User: The target is a DUF2188 family protein from a Chitinophaga species.

Target sequence: MPWYNGDYPPSYKNKPVKVRNKAVEIANALLAEGMPEGVAIATGLKRARETFSNKNANKSRKKPLSTKRSRAKSDDEDSHV

Starting antibody Fv, numbered sequentially along each chain: VH: QVQLVQSGAEVKKPGSSVKVSCKASGGTLGINVNSWVRQAPGQGLEWMGWIIFEYGDTNYAQKFQGRVIITADESSNTAYMELNSLKSEDTAVYYCAKLVPLPDKGGRETYSLPLAIWGQGTMVTVSS VL: DIVLTQTPLSLPVSLGDQASISCRSSQSLVDSNGNTELHWYLQKPGQSPKLLIYKVSNRFSGVPDRFSGSGSGTDFTLKISRVEAEDLGVYFCSQTDEYLRITFGAGTKLELK

The two are predicted to dock like this:
């Protein structure tokens, strides 16, 4: 189920707040595209960690972690529904 | 419509490796989850693993853990399955297939995740 | 691991017969949201498998209405109301878990008597 208002999956409990918040964002986007909860949680955390741990390199030059739009989320070219 | 076209048949010796390609053509579907399934002659279907194209994440069936490597190349819309340390028991047709999220009849907030699109299959024969 | 047991393994029929194929799971396939990812595939001779029924009872696009799926929990059935020649082949049930791992039944070969 999606997580809102600072909520998160139990497996994110001990993660830094910035990583946890990004992981929730990605996990919710994956749920909106029809992915099951287990995949959404695992992929969300992996991708969020990559955003914040990429060897102190310029992480903003990588493809944004939230670029995968849900078909149900929003209906423009960047957030289609 | 989306089509999956696989590389051609291969004959391999025991102990070697094979890498089968699976190219998508005819457009894209939402999230690209590519799954690999094999079928030994006269036998049933056996799931090997999947990859999520956009994220590179994989999951492998326990039986193949340590021997299978699934990769994807977004620029060419191609997934690859490599199976190492081949044995005669690995003789099979290898299929790629895509999981396509389909809305169920009763709920738009939920999706069904069947293997809706299949490649033509690649025969891999492992013999001395 | 979830095991799917199909019966019968071979189902001889005459054209026009009703056919019924069973798929039984070693554990409930109902997930925490009440969804059941139980699917059916048909593999015709010399062809790749094709999706037939998804999520227990939903016919995939282009599948004739003589095909129907039913069941819940651990017991599932595929029925063909009147078998046609193009329906011959091997039918597989499958389940998909919350990590997108897939298990298949052993298959049921629908063949002419």
């Amino acid at each position: 189920m999606p997580w809102y208002n600072g909520d998160y999956p139990p497996s994110y409990k001990n993660k830094p707040v910035k990583v946890r918040n990004k992981a929730v964002e990605i996990a919710n986007a994956l749920l909106a595209e029809g992915m099951p909860e287990g995949v959404a949680i695992a992929t969300g955390l992996k991708r969020a960690r990559e955003t914040f741990s990429n060897k102190n390199a310029n992480k903003s030059r990588k493809k944004p972690l939230s670029t995968k739009r849900s078909r149900a989320k929003s209906d423009d070219e960047d957030s289609h529904v | 419509q989306v089509q999956l076209v696989q590389s051609g048949a291969e004959v391999k010796k025991p102990g070697s490796s094979v890498k089968v390609s699976c190219k998508a053509s005819g457009g894209t579907l939402g999230i690209n989850v590519n799954s690999w399934v094999r079928q030994a002659p006269g036998q049933g279907l056996e799931w090997m693993g999947w990859i999520i194209f956009e994220y590179g994440d994989t999951n492998y069936a326990q039986k193949f853990q340590g021997r299978v490597i699934i990769t994807a190349d977004e620029s060419s819309n191609t997934a690859y399955m490599e199976l190492n340390s081949l044995k005669s028991e690995d003789t099979a047709v290898y299929y790629c297939a895509k999981l396509v999220p389909l809305p169920d009849k009763g709920g738009r907030e939920t999706y069904s995740l069947p293997l809706a699109i299949w490649g033509q299959g690649t025969m891999v024969t492992v013999s001395s | 691991d979830i095991v799917l047991t199909q019966t019968p393994l071979s189902l001889p029929v005459s054209l026009g017969d009703q056919a019924s194929i069973s798929c039984r799971s070693s554990q409930s396939l109902v997930d925490s949201n009440g969804n059941t990812e139980l699917h059916w595939y048909l593999q015709k001779p010399g062809q790749s498998p094709k999706l037939l029924i998804y999520k227990v009872s939903n016919r995939f696009s282009g599948v004739p209405d003589r095909f129907s799926g039913s069941g819940s929990g651990t017991d599932f059935t595929l029925k063909i109301s009147r078998v046609e020649a193009e329906d011959l082949g091997v039918y597989f049930c499958s389940q998909t878990d919350e990590y997108l791992r897939i298990t298949f039944g052993a298959g049921t070969k629908l063949e002419l008597k």

Expert: All structures and effects on binding here are a model's predictions, presumably reasonable but not measured.

User: In the first trial, do the heavy-chain substitutions H:Asp57→Ser and H:Leu113→Arg make a better binder?

Expert: Yes, a better one is predicted, and both are kept. The starting antibody cannot be placed reliably on the target. Now H:Ser57 in CDR-H2 rests against target Thr43, while H:Arg113 in CDR-H3 hydrogen-bonds to the backbone of Gly34 in a target loop. This trial cannot divide the credit.

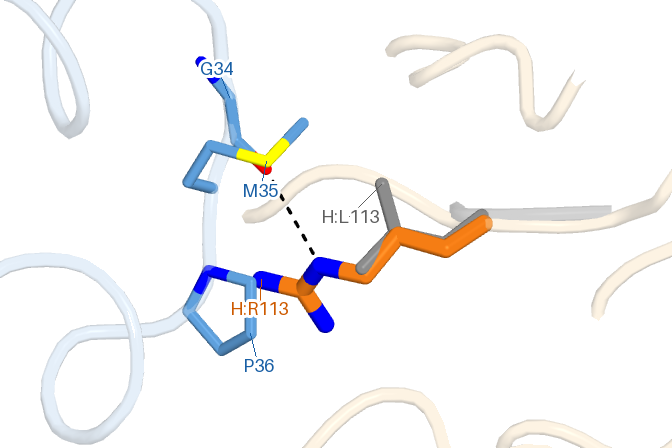
H:Leu113→Arg, with the old side chain gray, the new one orange, and target Gly34, Met35 and Pro36 blue. Each close-up shows one of several predicted models, with close polar atoms joined by dashes; some don't hold up in repeat predictions, and the text doesn't count them.

User: Evaluate H:Tyr111→Asn: better, worse or equivalent?

Expert: Predicted to be about equivalent, so tyrosine stays. This CDR-H3 tyrosine has no steady contact at this stage. Asparagine meets target Gly34 in a shifted pose, without evident benefit.

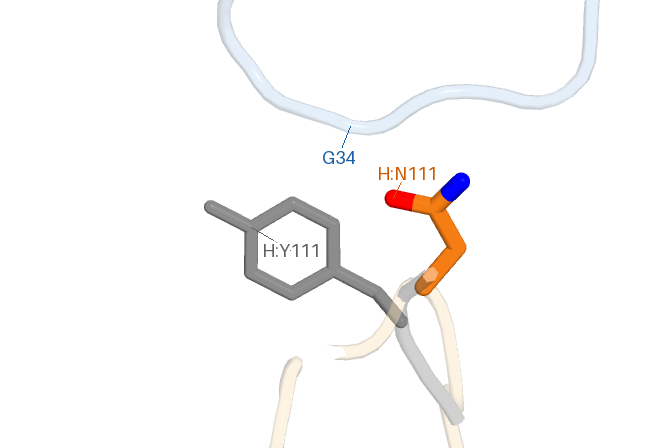
H:Tyr111→Asn beside target Gly34.

User: How does H:Pro101→Val change affinity?

Expert: It is predicted to raise it greatly, and valine is carried forward. Proline in CDR-H3 only grazes target Glu33, whereas valine also brushes Gly34 and Met35. Backbone hydrogen bonds appear elsewhere, from H:Ile31 to target Glu33 and from H:Tyr55 to target Arg47. Removing proline's rigid ring may let the binding loops settle better.

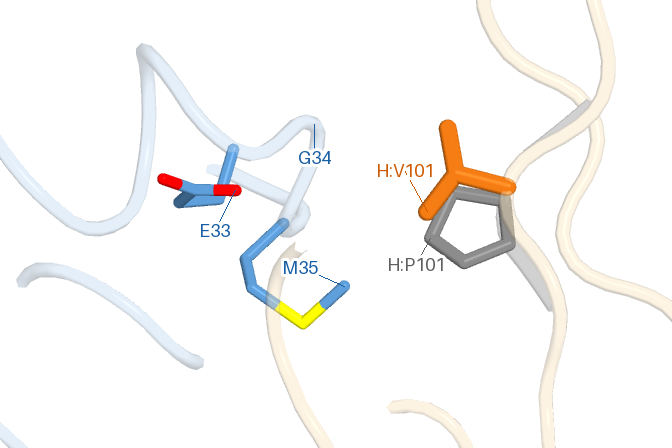
H:Pro101→Val beside target Glu33, Gly34 and Met35.

User: Explain what H:Tyr55→Val with H:Ser57→Tyr does to binding.

Expert: The pair severely impairs modelled binding and is dropped. In CDR-H2, H:Tyr55 lies across the target's helical residues Ile26, Leu30, Thr43 and Arg47, and H:Ser57 hydrogen-bonds to Thr43. The variant has no dependable placement. Valine may be too short to replace the ring, or the new tyrosine too bulky.

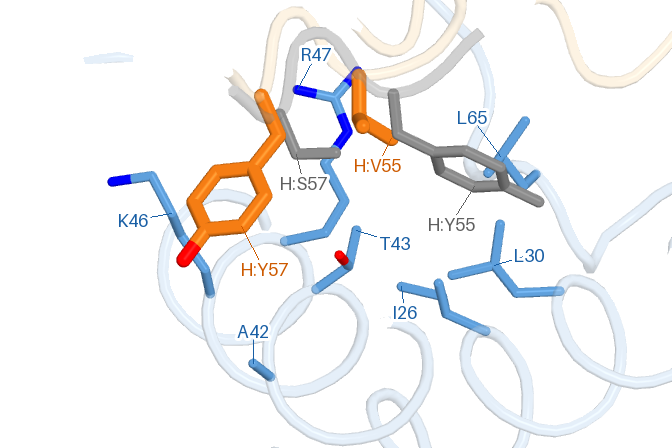
H:Tyr55→Val and H:Ser57→Tyr near target Ile26, Leu30, Thr43, Lys46 and Arg47.

User: Tell me whether H:Gly30→Asn with H:Arg113→Lys improves affinity.

Expert: No, predicted affinity drops, and neither is kept. Either residue at H:30 in CDR-H1 just skims target Glu33. Lysine retains arginine's contact with target Pro36 but loses the hydrogen bond to Gly34. The pose shifts, and H:Ile31 loses its bond to Glu33. Arginine's longer reach may suit that loop backbone better.

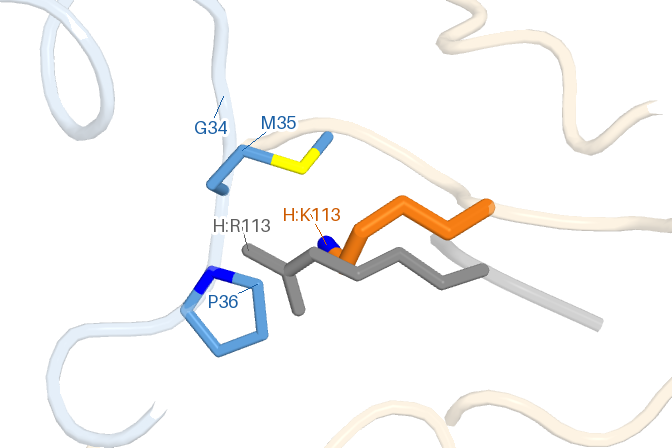
H:Arg113→Lys beside target Gly34, Met35 and Pro36.

User: Do the light-chain substitutions L:Tyr99→Leu and L:Leu100→Tyr make a better binder?

Expert: No, a far worse one is predicted, so both are discarded. Beforehand, these CDR-L3 residues both touch the target, L:Tyr99 at Gly38 and L:Leu100 at Pro36 and Val39. Afterward, no reliable binding arrangement emerges. Leucine may fit that small nonpolar patch better than tyrosine, though neither change is isolated.

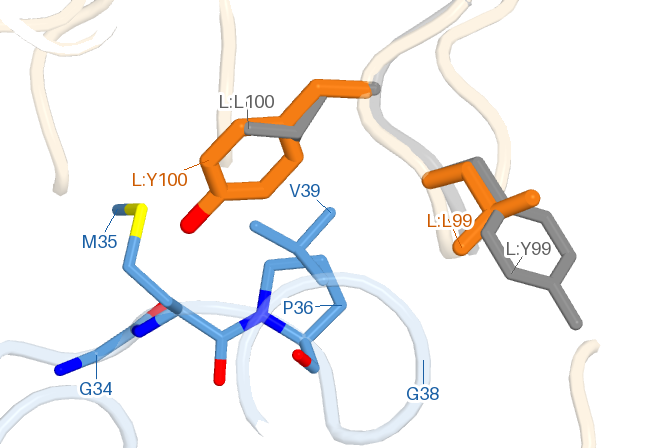
L:Tyr99→Leu and L:Leu100→Tyr near target Pro36, Gly38 and Val39.

User: Is H:Gly30→Tyr with L:Glu98→His better, worse or equivalent?

Expert: Much worse in the model, so neither stays. Tyrosine makes fuller contact with target Glu33 than glycine does, while histidine in CDR-L3, like glutamate, only brushes target Pro36, Gly38 and Val39. The pose moves and the H:Ile31 hydrogen bond disappears. Both replacements of H:Gly30 accompany that loss, suggesting that glycine's flexibility helps its neighbour, but each comes with another substitution.

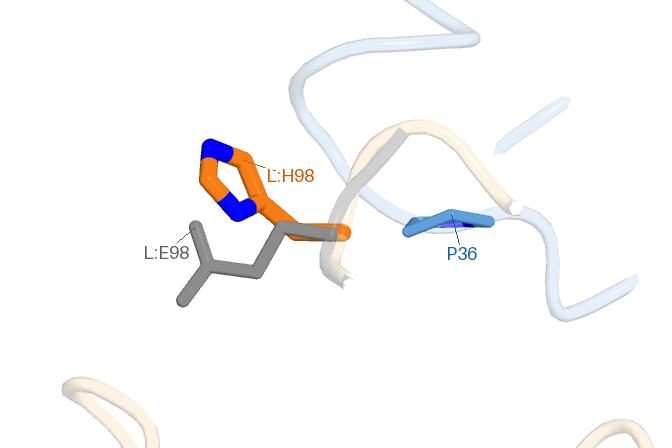
L:Glu98→His beside target Pro36.

User: How does H:Tyr55→Gln change affinity?

Expert: It is expected to lower it sharply, so tyrosine remains. Glutamine keeps the contact with target Thr43 and the backbone hydrogen bond to Arg47, but gives up the packing against Ile26, Leu30 and Arg47. The antibody shifts and loses the H:Ile31 bond. A slim polar side chain apparently cannot cover this largely nonpolar surface as a ring does.

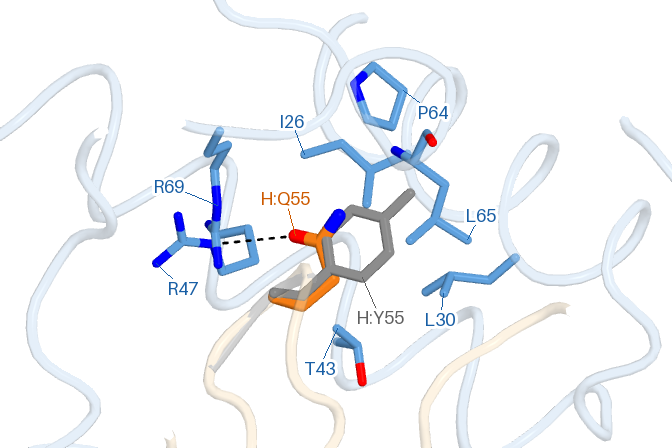
H:Tyr55→Gln near target Ile26, Leu30, Thr43 and Arg47.

User: Explain what H:Gly107→Ser does to binding.

Expert: It leaves computed binding essentially unchanged and is not adopted. Neither residue at this CDR-H3 position makes lasting contact with the target.

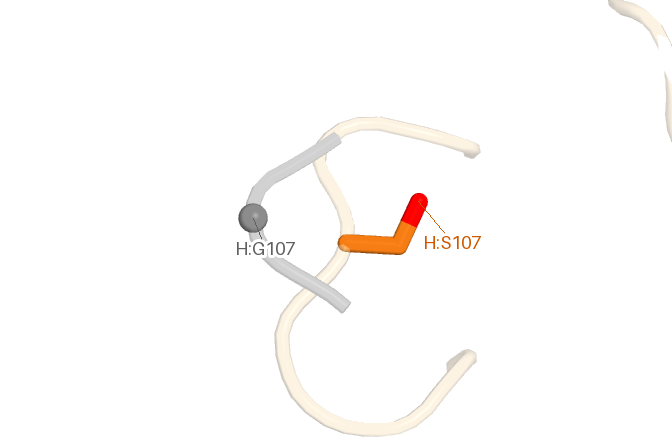
H:Gly107→Ser, with no target residue close enough to draw.

User: Tell me whether H:Gly107→Arg with L:Tyr99→Arg improves affinity.

Expert: No, predicted affinity is about steady, and the best design so far stands. H:107 still has no stable contact. L:Arg99 trades tyrosine's contact with target Gly38 for glancing ones with Val39 and Val81. As the pose shifts, H:Ile31 moves from target Met35 to Leu30. The ring at L:99 seems dispensable.

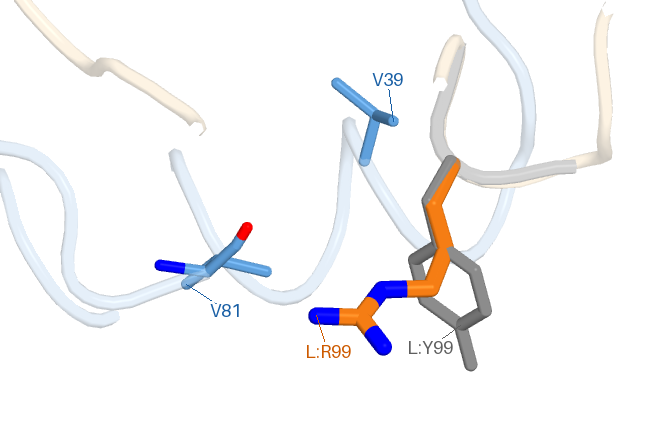
L:Tyr99→Arg beside target Val39 and Val81.

User: Does reverting H:Arg113→Leu make a better binder?

Expert: No, a much worse one is predicted, so arginine stays. Leucine still sits against target Pro36, but its side chain cannot hydrogen-bond to Gly34. The bonds from H:Ile31 to target Glu33 and H:Ser57 to target Thr43 also vanish, and a new backbone bond between L:Glu98 and target Val39 does not compensate. Arginine probably anchors the target loop.

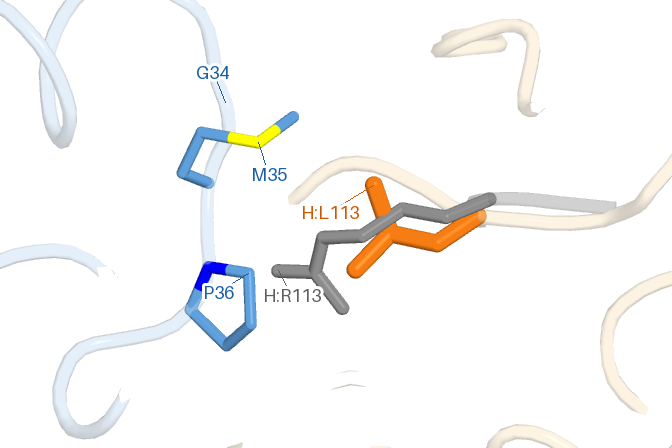
H:Arg113→Leu beside target Gly34, Met35 and Pro36.

User: Evaluate H:Ile52→Tyr: better, worse or equivalent?

Expert: Far worse by prediction, and it is dropped. Isoleucine in CDR-H2 lightly touches target Leu30, Val39 and Thr43. Tyrosine presses against Leu30 and Met35 and hydrogen-bonds to Glu33, but the pose changes. H:Ile31 and H:Tyr55 lose their backbone bonds, and H:Tyr55 leaves target Ile26. The larger residue seems to gain contacts at its neighbours' expense.

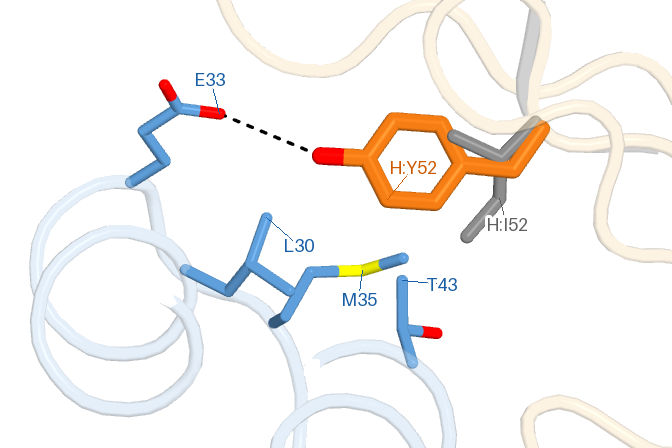
H:Ile52→Tyr among target Leu30, Glu33, Met35 and Thr43.

User: How do H:Ser57→Asp and H:Val101→Gly change affinity?

Expert: They lower predicted affinity steeply, and neither is kept. Serine hydrogen-bonds to target Thr43 and valine skims Glu33, Gly34 and Met35, whereas the variant cannot be positioned with confidence. Burying aspartate's charge may be costly, or glycine may loosen CDR-H3 too much.

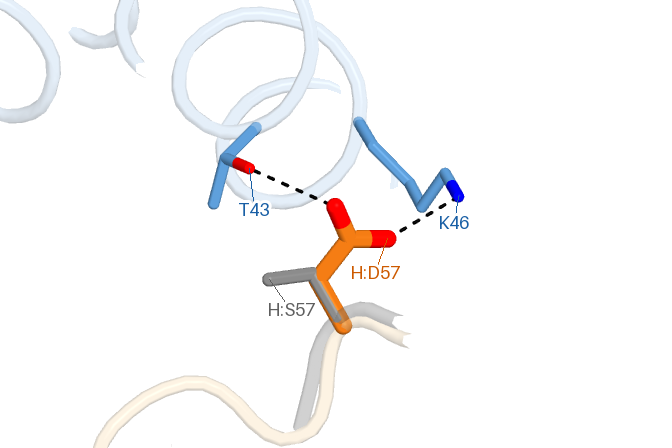
H:Ser57→Asp beside target Thr43 and Lys46.

User: Explain what H:Glu109→Thr with H:Arg113→Leu does to binding.

Expert: The pair greatly impairs modelled binding and is discarded. H:109 in CDR-H3 has no steady contact either way. The pose shifts, the hydrogen bonds to target Gly34 and Thr43 are again lost, and L:Glu98 again bonds to target Val39. Losing arginine is probably explanation enough, given its effect alone.

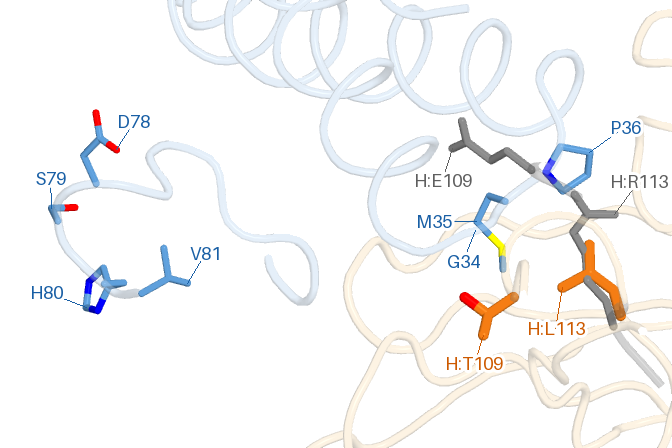
H:Glu109→Thr and H:Arg113→Leu with target Gly34 to Pro36 and Asp78 to Val81.

User: Tell me whether H:Ser57→Met with L:Tyr99→Ser improves affinity.

Expert: Yes, predicted affinity improves, making this the best design so far. Methionine gives up serine's hydrogen bond but stretches along the target helix over Ala42, Thr43 and Lys46. L:Ser99 loses tyrosine's contact with target Gly38 and only grazes Val39. H:Ile31 gains target Leu30, while H:Tyr55 loses its backbone bond to Arg47. Methionine's broader nonpolar contact is a plausible cause, but the substitutions are not tested separately.

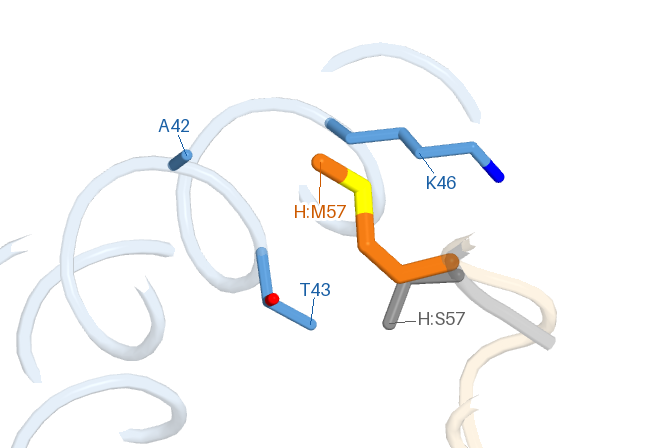
H:Ser57→Met beside target Ala42, Thr43 and Lys46.

User: Does H:Tyr55→Arg make a better binder?

Expert: No, a far worse one is predicted, so tyrosine is retained. Its ring covers target Ile26, Leu30, Thr43 and Arg47, and with arginine no trustworthy pose remains. A positive charge probably suits neither the nonpolar residues nor the nearby Arg47.

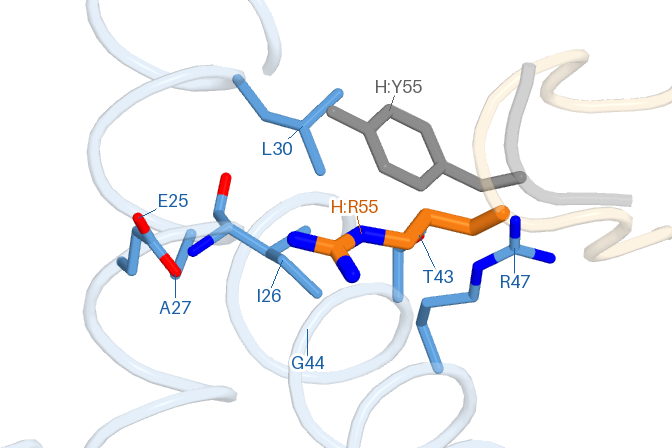
H:Tyr55→Arg near target Ile26, Leu30, Thr43 and Arg47.

User: Which design is best overall?

Expert: The one carrying H:Asp57→Met, H:Pro101→Val, H:Leu113→Arg and L:Tyr99→Ser. It is predicted to bind far better than the start, with moderate confidence in its interface.

Final sequences: VH: QVQLVQSGAEVKKPGSSVKVSCKASGGTLGINVNSWVRQAPGQGLEWMGWIIFEYGMTNYAQKFQGRVIITADESSNTAYMELNSLKSEDTAVYYCAKLVVLPDKGGRETYSRPLAIWGQGTMVTVSS VL: DIVLTQTPLSLPVSLGDQASISCRSSQSLVDSNGNTELHWYLQKPGQSPKLLIYKVSNRFSGVPDRFSGSGSGTDFTLKISRVEAEDLGVYFCSQTDESLRITFGAGTKLELK

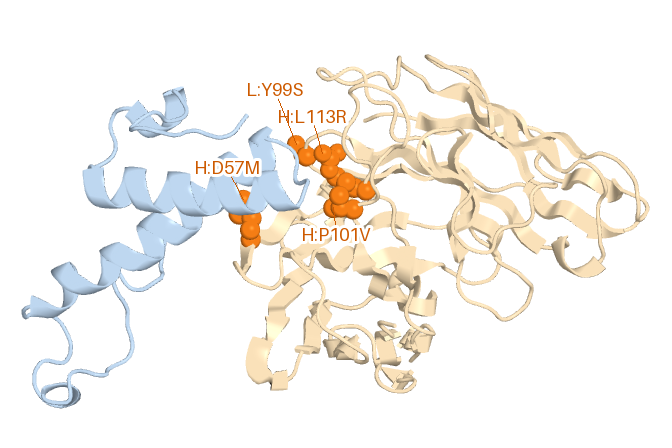
The final complex, with the target pale blue, the binder pale orange, and side chains that differ from the start as orange spheres.

User: What does this target want from a binder?

Expert: The predictions favor nonpolar cover for its helices and a hydrogen bond to the loop between them. On the helices, that means an aromatic ring at H:55 over target Ile26, Leu30, Thr43 and Arg47, and probably a flexible, uncharged chain such as methionine at H:57. At the loop, they favor arginine at H:113 to reach the Gly34 backbone, and valine over proline at H:101.

Around these, H:Ile31 meets target Leu30, Glu33 and Met35, H:Val33 meets Met35, H:Trp50 meets Val39, H:Ile52 meets Thr43, and L:Leu100 meets Pro36 and Val39. H:107, H:111 and L:99 appear more tolerant of change.

The predictions argue against polar or charged replacements for the H:55 ring, leucine at H:113, and a bulky ring at H:52. Less certainly, since the evidence comes from paired substitutions, they favor keeping H:Gly30 and L:Leu100 and avoiding aspartate at H:57, glycine at H:101 and lysine at H:113.